Researcher: The target is a DUF4274 domain-containing protein from Bacillales: MDDILYDESEQKRCKKIKRLDSSVLLHAVVNGYNWDDGPEAMIVAFENPACATITLFDLYERMDADYWLEMDEEEIAESEERKRWRMLAMQLKEKLADE

The starting antibody Fv, numbered sequentially along each chain, is: VH: QVQLVQSGAEVKKPGSSVKVSCKASGGRSGSDSFGWVRQAPGQGLEWVGSVLATLRYPNYARKFQGRVTITADKSSNIAYMELTSLRFEDTAVYYCARREPYRISDTLYRPIRGLAVWGQGTTVTVSS VL: QSALTQPPSASGSPGQSVTISCTGTYNDGGYPDYVSWYQQHAGKVPKLMIFEDSERPSGVPDRFSGSKSGNTASLTVSGLQAEDEADYYCSSDADFARSIVFGGGTKLTVL

Co-folded model of the target and the binder:
């Protein structure tokens, strides 16, 4: 788990997360994520079919998804990273609203 | 700056229920998690539970599991805490409280992990 | 591991420094705990003074400082003033920051 979260490159982290088939390990990755590292690893975690619904609820709160959902369109448009955070927040809300 | 305004004081009999409201107003985008903390007379702070308002997803402290229901109405920005089967020891001031986002970088905000904003408190007295 | 122990009281004279301890904040494995400190004057709502072990919210004077060593967190109030007389509570996150555990509180008296 630590060697997944502290990998040198974003691409290597995302590849390792994408290959995980353990819901327990994915939960640990989301719980220990360094939020300064941007949205991509968490997008890959969300897209991993082994990620449990309880982990996605924790991701929603930890990333402050409501902040991204409520940000105005002009501010979101200022960077690709903000667009990616908004996209993840929207996908989480859509998936979790039925639970 | 978000503000939290709570419903007024309640006097209840043992065995009954109380429902306290907390309305968020003002401020801007941020965490929509409403926390509830109580404080009995002369005692310390005690966590009751929280809710993610948008998802209607609650979490309760073990001590209150089964007796508390925490809900939220995102459209009105009001959260509620209902406590049932009231006992004399449930006499307390009940606070709603909320984390606030802070800037980590130009593109990332996350909640302050502490409770930055507090309601004025709602006194609940359980008395026969 | 969810109990946080604080001394029930602490005191100091104006201008001195006082340190309040909070023990048992460490949780085994997983995500690290984050310690917060709250000040509560009699009859008032609590106020966040320190978050994430040592960070100060905007508007909190730098004479309030937090630190953590091992399983003990500390709040230090330097340049003690009469208005610092209050109850002080530590807290730690639990259950991936979805729940909070509070210490029992410390009554700080300014002599």
């Amino acid at each position: 788990m630590d060697d997944i979260l502290y990998d040198e490159s974003e691409q290597k982290r995302c590849k390792k997360i994408k290959r995980l088939d353990s819901s327990v390990l994915l939960h640990a990755v989301v719980n220990g994520y360094n939020w300064d590292d941007g949205p991509e690893a968490m997008i890959v975690a969300f897209e991993n079919p082994a990620c449990a619904t309880i982990t996605l609820f924790d991701l929603y709160e930890r990333m402050d998804a409501d902040y991204w959902l409520e940000m105005d369109e002009e501010e979101i448009a200022e960077s690709e990273e903000r667009k990616r955070w908004r996209m993840l927040a929207m996908q989480l809300k859509e998936k979790l609203a039925d639970e | 700056q978000v503000q939290l305004v709570q419903s007024g004081a309640e006097v209840k009999k043992p065995g009954s229920s109380v429902k306290v409201s907390c309305k968020a107003s003002g401020g801007r985008s941020g965490s929509d998690s409403f926390g509830w903390v109580r404080q009995a007379p002369g005692q310390g702070l005690e966590w009751v539970g929280s809710v993610l308002a948008t998802l209607r997803y609650p979490n309760y402290a073990r001590k209150f599991q089964g007796r508390v229901t925490i809900t939220a109405d995102k459209s009105s920005n009001i959260a509620y805490m209902e406590l049932t089967s009231l006992r004399f020891e449930d006499t307390a001031v009940y606070y709603c409280a909320r984390r606030e986002p802070y800037r980590i970088s130009d593109t990332l905000y996350r909640p302050i992990r502490g409770l930055a904003v507090w309601g004025q408190g709602t006194t609940v007295t359980v008395s026969s | 591991q969810s109990a946080l122990t604080q001394p029930p009281s602490a005191s100091g004279s104006p201008g001195q420094s006082v340190t309040i301890s909070c023990t048992g904040t460490y949780n085994d494995g997983g995500y690290p705990d984050y310690v917060s400190w709250y000040q509560q004057h009699a009859g008032k709502v609590p106020k966040l003074m320190i978050f994430e072990d040592s960070e100060r919210p905007s508007g909190v004077p730098d004479r309030f400082s937090g630190s953590k060593s091992g399983n003990t967190a500390s709040l230090t109030v330097s340049g003690l003033q009469a208005e610092d007389e209050a109850d002080y509570y530590c807290s730690s996150d639990a259950d991936f920051a979805r729940s909070i555990v509070f210490g029992g509180g410390t009554k700080l008296t300014v002599l």

Modeller: All structures and binding effects here are predicted, not measured.

Researcher: Give me a call on VH G30R+S33L+Y57S with VL F96W: keep, cut, or indifferent? VH G30 grazes the target, S33 hydrogen-bonds to target E61, and Y57 rests on target F57. VL F96 lies against target H27, N31 and D58.

Modeller: Cut; predicted binding worsens, with no reliable pose. Leucine cannot make serine's hydrogen bond, but any of the mutations could be responsible.

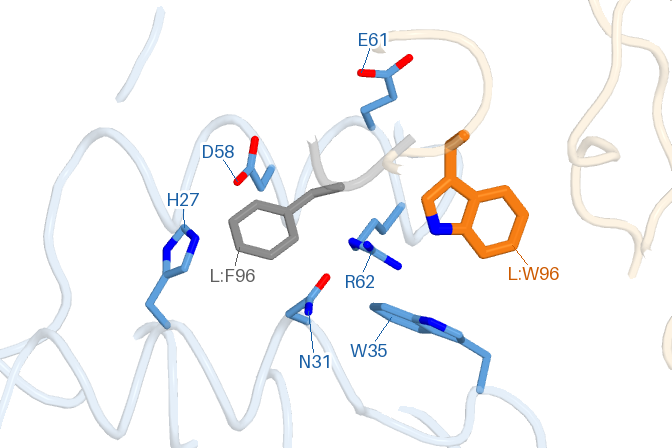
VL F96W overlaid on the earlier pose near target H27, N31 and D58, with the old side chain gray, the new orange and the target blue. Each close-up shows one of several predicted models, with close polar atoms joined by dashes; the text goes by what most predictions agree on, which may be fewer bonds.

Researcher: I'm tempted to drop VH R113W with VL A97L. VH R113 sits near the like-charged target R62, and VL A97 brushes target E61 and R62. Would I miss a better binder?

Modeller: No, drop it; modelled binding declines and the pose is uncertain. Added bulk near target R62 may outweigh any relief of repulsion.

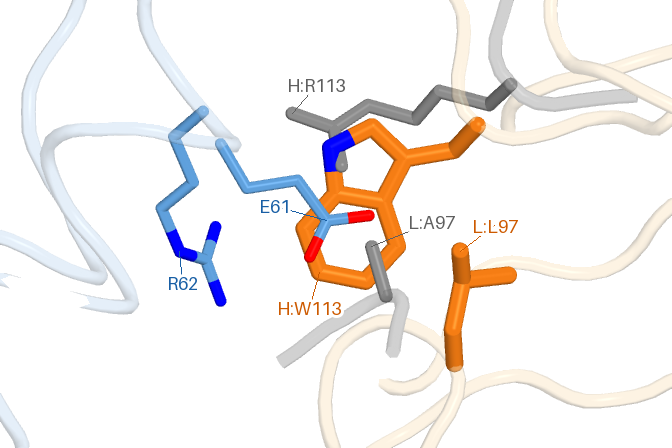
VH R113W and VL A97L near target E61 and R62.

Researcher: Is binding preserved with VH L52N+L55F+T107I and VL F96I? VH L52 touches target E61, and L55 meets target F57, Y60 and L96. VH T107 hydrogen-bonds to target E81, while VL F96 covers target H27, N31 and D58.

Modeller: No, it's predicted to fall, and no dependable pose emerges. Several contacts are altered together, so the cause is unclear.

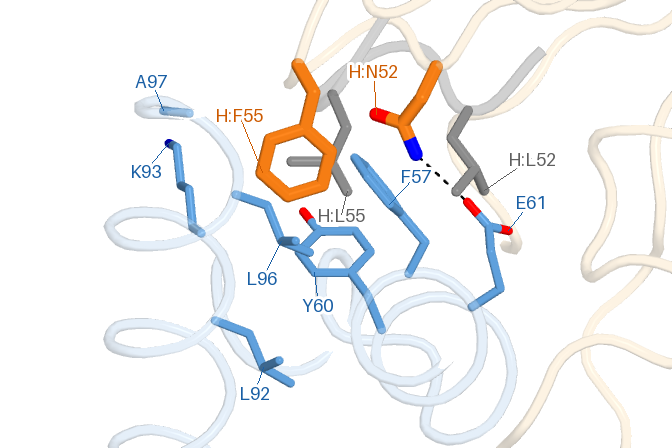
VH L52N+L55F near target F57, Y60 and E61.

Researcher: Keep or cut VH L55Y+P101Y+D106E? VH L55 occupies that hydrophobic patch, P101 skims target D64, and D106 has a backbone hydrogen bond with target R82.

Modeller: Cut; computed binding worsens, without a trustworthy pose. The patch may not accommodate a ring, though the accompanying mutations cloud that inference.

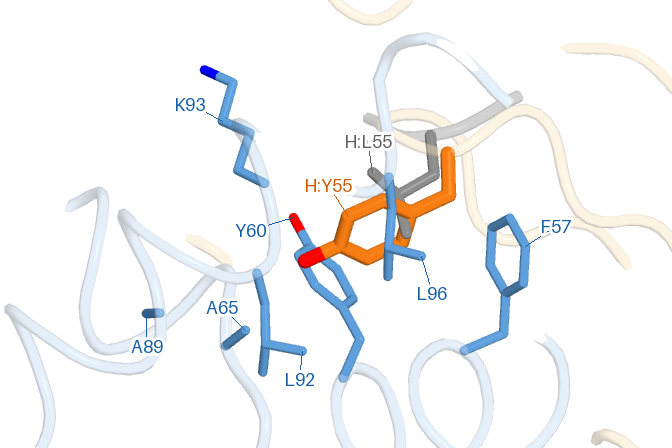
VH L55Y overlaid on the earlier pose near target F57, Y60 and L96.

Researcher: Would dropping VH Y57F with VL Y31V cost me a better binder? The VH tyrosine leans on target F57; the VL tyrosine has no stable contact.

Modeller: No; predicted binding declines and the pose is unresolved. Phenylalanine keeps the ring, so the known contacts don't explain this.

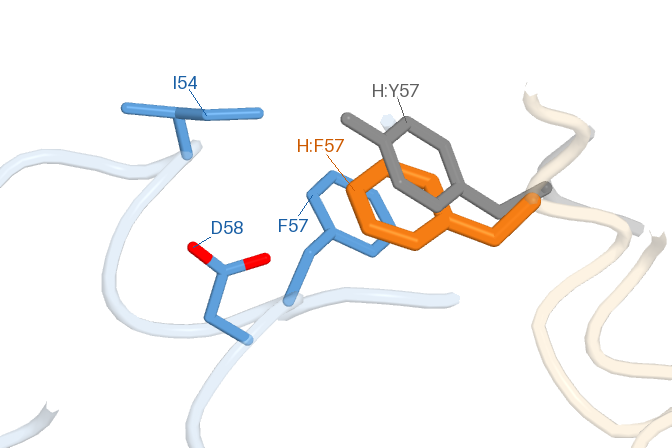
VH Y57F overlaid on the earlier pose near target I54, F57 and D58.

Researcher: Does binding hold when VL Y31V is paired with VH G30S? That glycine lightly touches target D64, D66, Y67 and E70.

Modeller: Yes, it's essentially preserved in the prediction, so the starting design stays. VH S30 meets target Y67 and VL V31 remains free, while VH L108 leaves target W35 and W85. Gains and losses may cancel. The valine's tolerance here casts suspicion on VH Y57F in the previous step.

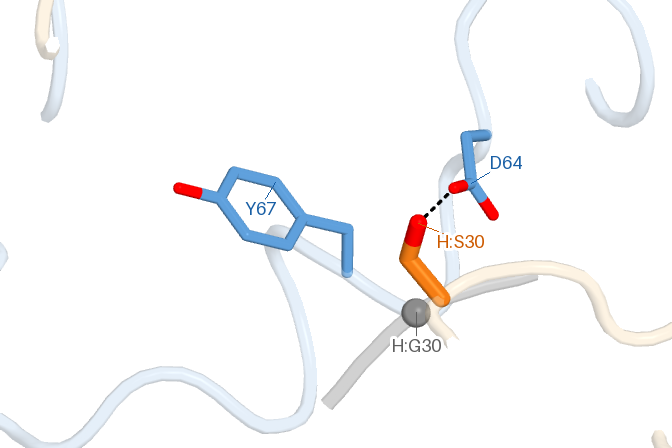
VH G30S near target D64 and Y67.

Researcher: Your call on VL G30L+Y31L? Neither CDR-L1 residue steadily touches the target.

Modeller: Indifferent; predicted binding is flat, so we leave it. Neither leucine finds a lasting contact, which probably explains why.

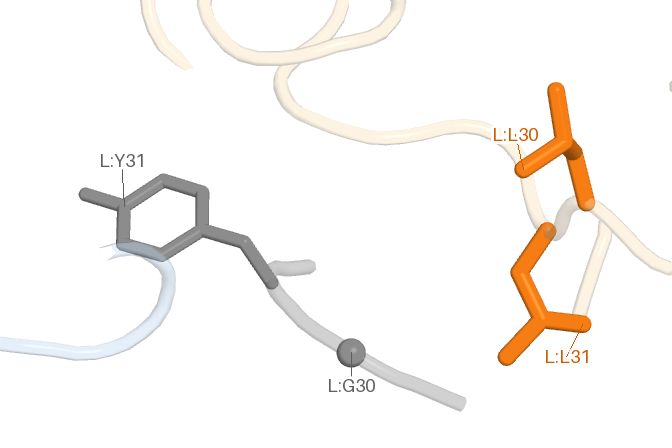
VL G30L+Y31L, with the old binder overlaid on the new pose and no target residue close enough to draw.

Researcher: Would I miss an improvement by dropping VH Y109I with VL Y31F? VH Y109 rests on target Y67, and VL Y31 has no regular partner.

Modeller: No, it's expected to bind about the same. VH I109 still meets target Y67 and VL F31 reaches target H27 and N31, but VH L108 loses target W85, perhaps offsetting that gain.

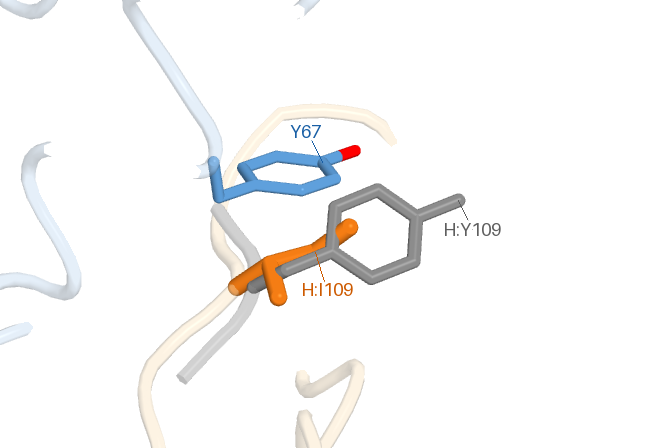
VH Y109I beside target Y67.

Researcher: Is binding preserved in VH D32H+Y109F? VH D32 presses against the like-charged target D66, and Y109 against target Y67.

Modeller: Preserved and improved, by prediction, making this the best design so far. The pose shifts: VH H32 keeps target D66 and hydrogen-bonds to target E70, while VH F109 settles on target W35 and M63. Removing an acid from this acidic surface plausibly helps, though neither mutation is isolated.

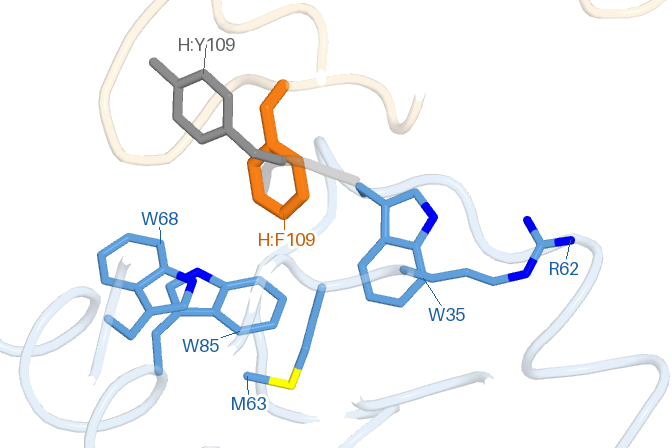
VH Y109F near target W35 and M63, with the old binder overlaid on the new pose.

Researcher: On that design, keep or cut VH S29T+L52I+L55P with VL Y31N? VH S29 hydrogen-bonds to target E70, L52 touches target Y60, and L55 contacts target F57, Y60, K93 and L96. VL Y31 now meets target H27.

Modeller: Cut; predicted binding worsens sharply, with no credible pose. Proline could distort CDR-H2 and sacrifice leucine's packing, but it isn't tested alone.

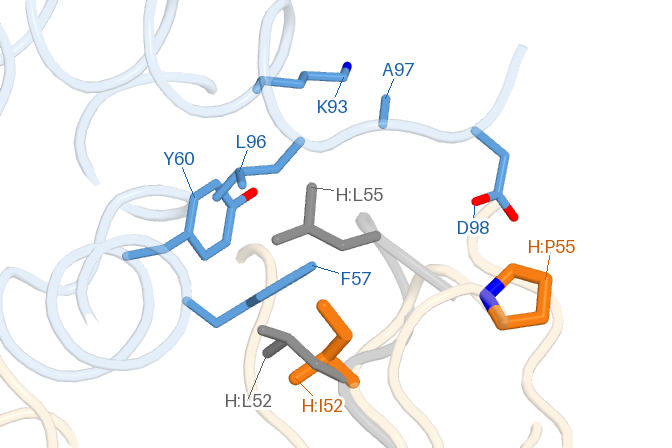
VH L52I+L55P overlaid on the earlier pose near target F57, Y60, K93 and L96.

Researcher: I'm tempted to drop VH S29K with VL F96M. The serine bonds to target E70, and the phenylalanine sits on target H27 and I54. Would I miss anything?

Modeller: Yes, keep it; it's predicted to bind better and becomes the best design so far. VH K29 lies along target Y67 and E70 and forms a salt bridge with target E75. VL M96 retains both contacts. Charge complementarity may contribute, although VH K74 loses its bridge to target D66.

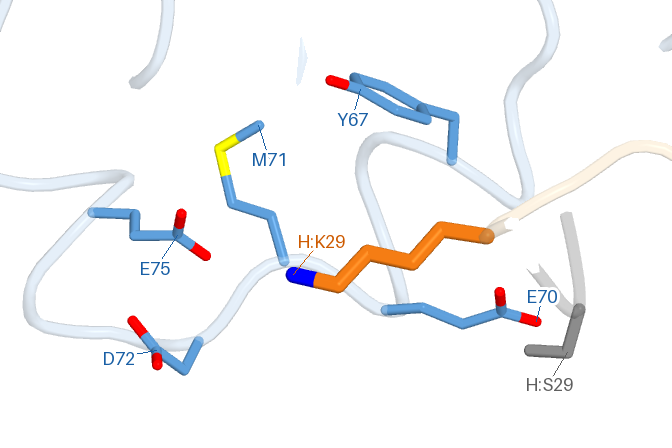
VH S29K near target Y67, E70 and E75.

Researcher: Does binding survive VH Y57K+Y102I+P111T with VL D95T? VH Y57 touches target F57, Y102 has no settled contact, and P111 meets target W35 and R62. VL D95 grazes target I54.

Modeller: Yes, and modelled binding improves, so all are carried forward. VH K57 hydrogen-bonds to the backbone of target A97 and E99, and VH T111 to that of target E61 and R62. VH I102 stays free and VL T95 remains peripheral. The added bonds may explain the gain; unlike proline, threonine can donate them.

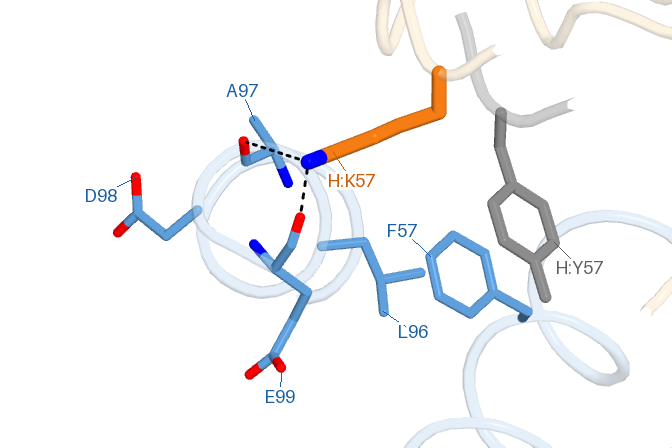
VH Y57K near target F57, A97 and E99.

Researcher: What's the call on VH G30H with VL G29E? The VH glycine's backbone bonds to target E70; the VL glycine brushes target V24.

Modeller: Cut; computed binding worsens. VL E29 still only brushes the target. VH H30 reaches target D64 and Y67, but the E70 bond disappears, as do VH S31's bonds to target D64. A large side chain may disrupt this loop's fit.

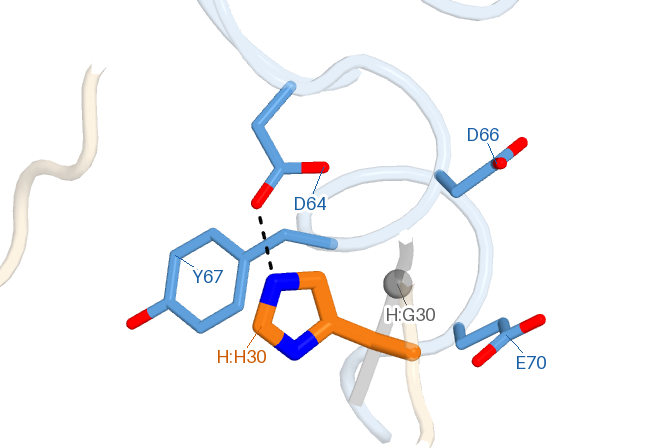
VH G30H near target D64, Y67 and E70.

Researcher: Would dropping VH L52N with VL R98N forfeit a better binder? The leucine contacts target F57 and E61, and the arginine target F57.

Modeller: No, predicted binding is about level, so the best design so far stands. VH N52 hydrogen-bonds to target D66, while VL N98 disengages and VH K57 loses its bonds to the target backbone. The exchange seems even.

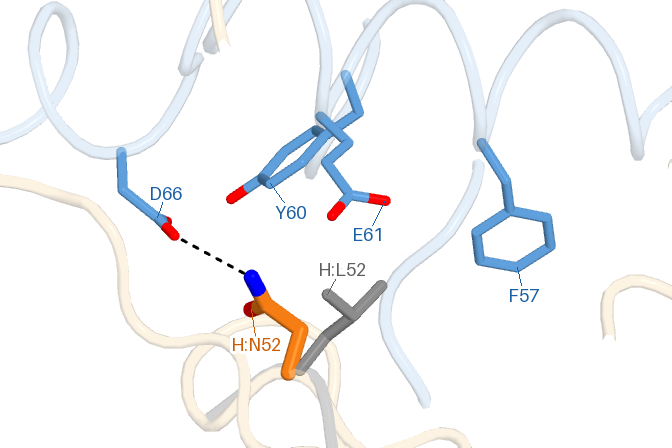
VH L52N near target F57, E61 and D66.

Researcher: Is binding preserved with VH L108T+R113Y and VL P32L? VH L108 touches target W35, W68 and W85. VH R113 bonds to target N31 and forms a salt bridge with target D58, but crowds positive target R62. VL P32 skims target H27 and N31.

Modeller: Preserved and improved in the prediction, so we keep it. VH Y113 hydrogen-bonds to target N31, D58 and R62. VH T108 retains only target W68, and VL L32 has no stable contact. Tyrosine may relieve repulsion while offering a hydroxyl that tryptophan lacks, though the credit is shared.

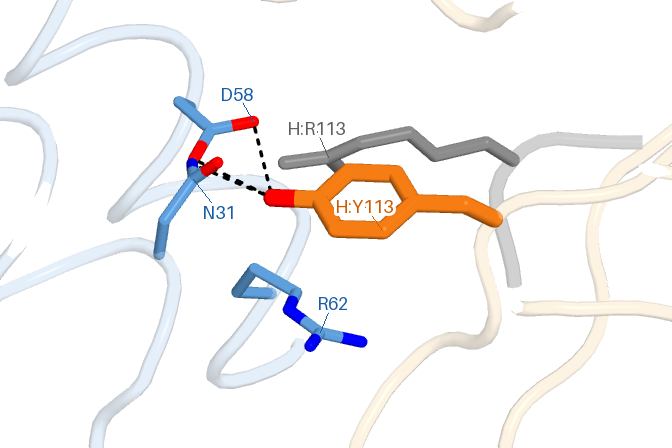
VH R113Y among target N31, D58 and R62.

Researcher: Which design is best overall?

Modeller: The one carrying VH S29K+D32H+Y57K+Y102I+L108T+Y109F+P111T+R113Y and VL P32L+D95T+F96M. It has a confident pose and is predicted to bind far better than the start: VH: QVQLVQSGAEVKKPGSSVKVSCKASGGRKGSHSFGWVRQAPGQGLEWVGSVLATLRKPNYARKFQGRVTITADKSSNIAYMELTSLRFEDTAVYYCARREPIRISDTTFRTIYGLAVWGQGTTVTVSS VL: QSALTQPPSASGSPGQSVTISCTGTYNDGGYLDYVSWYQQHAGKVPKLMIFEDSERPSGVPDRFSGSKSGNTASLTVSGLQAEDEADYYCSSDATMARSIVFGGGTKLTVL

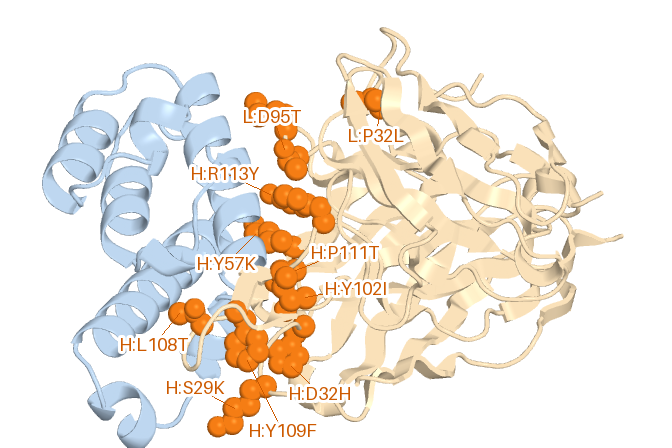
The final complex, with the target pale blue, the binder pale orange and mutated side chains as orange spheres.

Researcher: What does this target want from a binder?

Modeller: The predictions favor basic or hydrogen-bonding residues facing target D64, D66 and E70: VH R28, K29, S31, H32, T54 and K74. Target E61 pairs with VH R99. Target F57, Y60 and L96 suit the aliphatic VH L55, while VH K57 reaches the target's terminal backbone. Around target R62, they favor neutral hydrogen bonders at VH 111 and 113, plus acidic VL E52. VH F109 supplies hydrophobic packing against target Y67, as VL M96 does against target H27 and I54.

They argue against an acid at VH 32, bulk at VH 30, and rings or proline at VH 55. Since mutations always come in groups, these individual preferences remain inferences.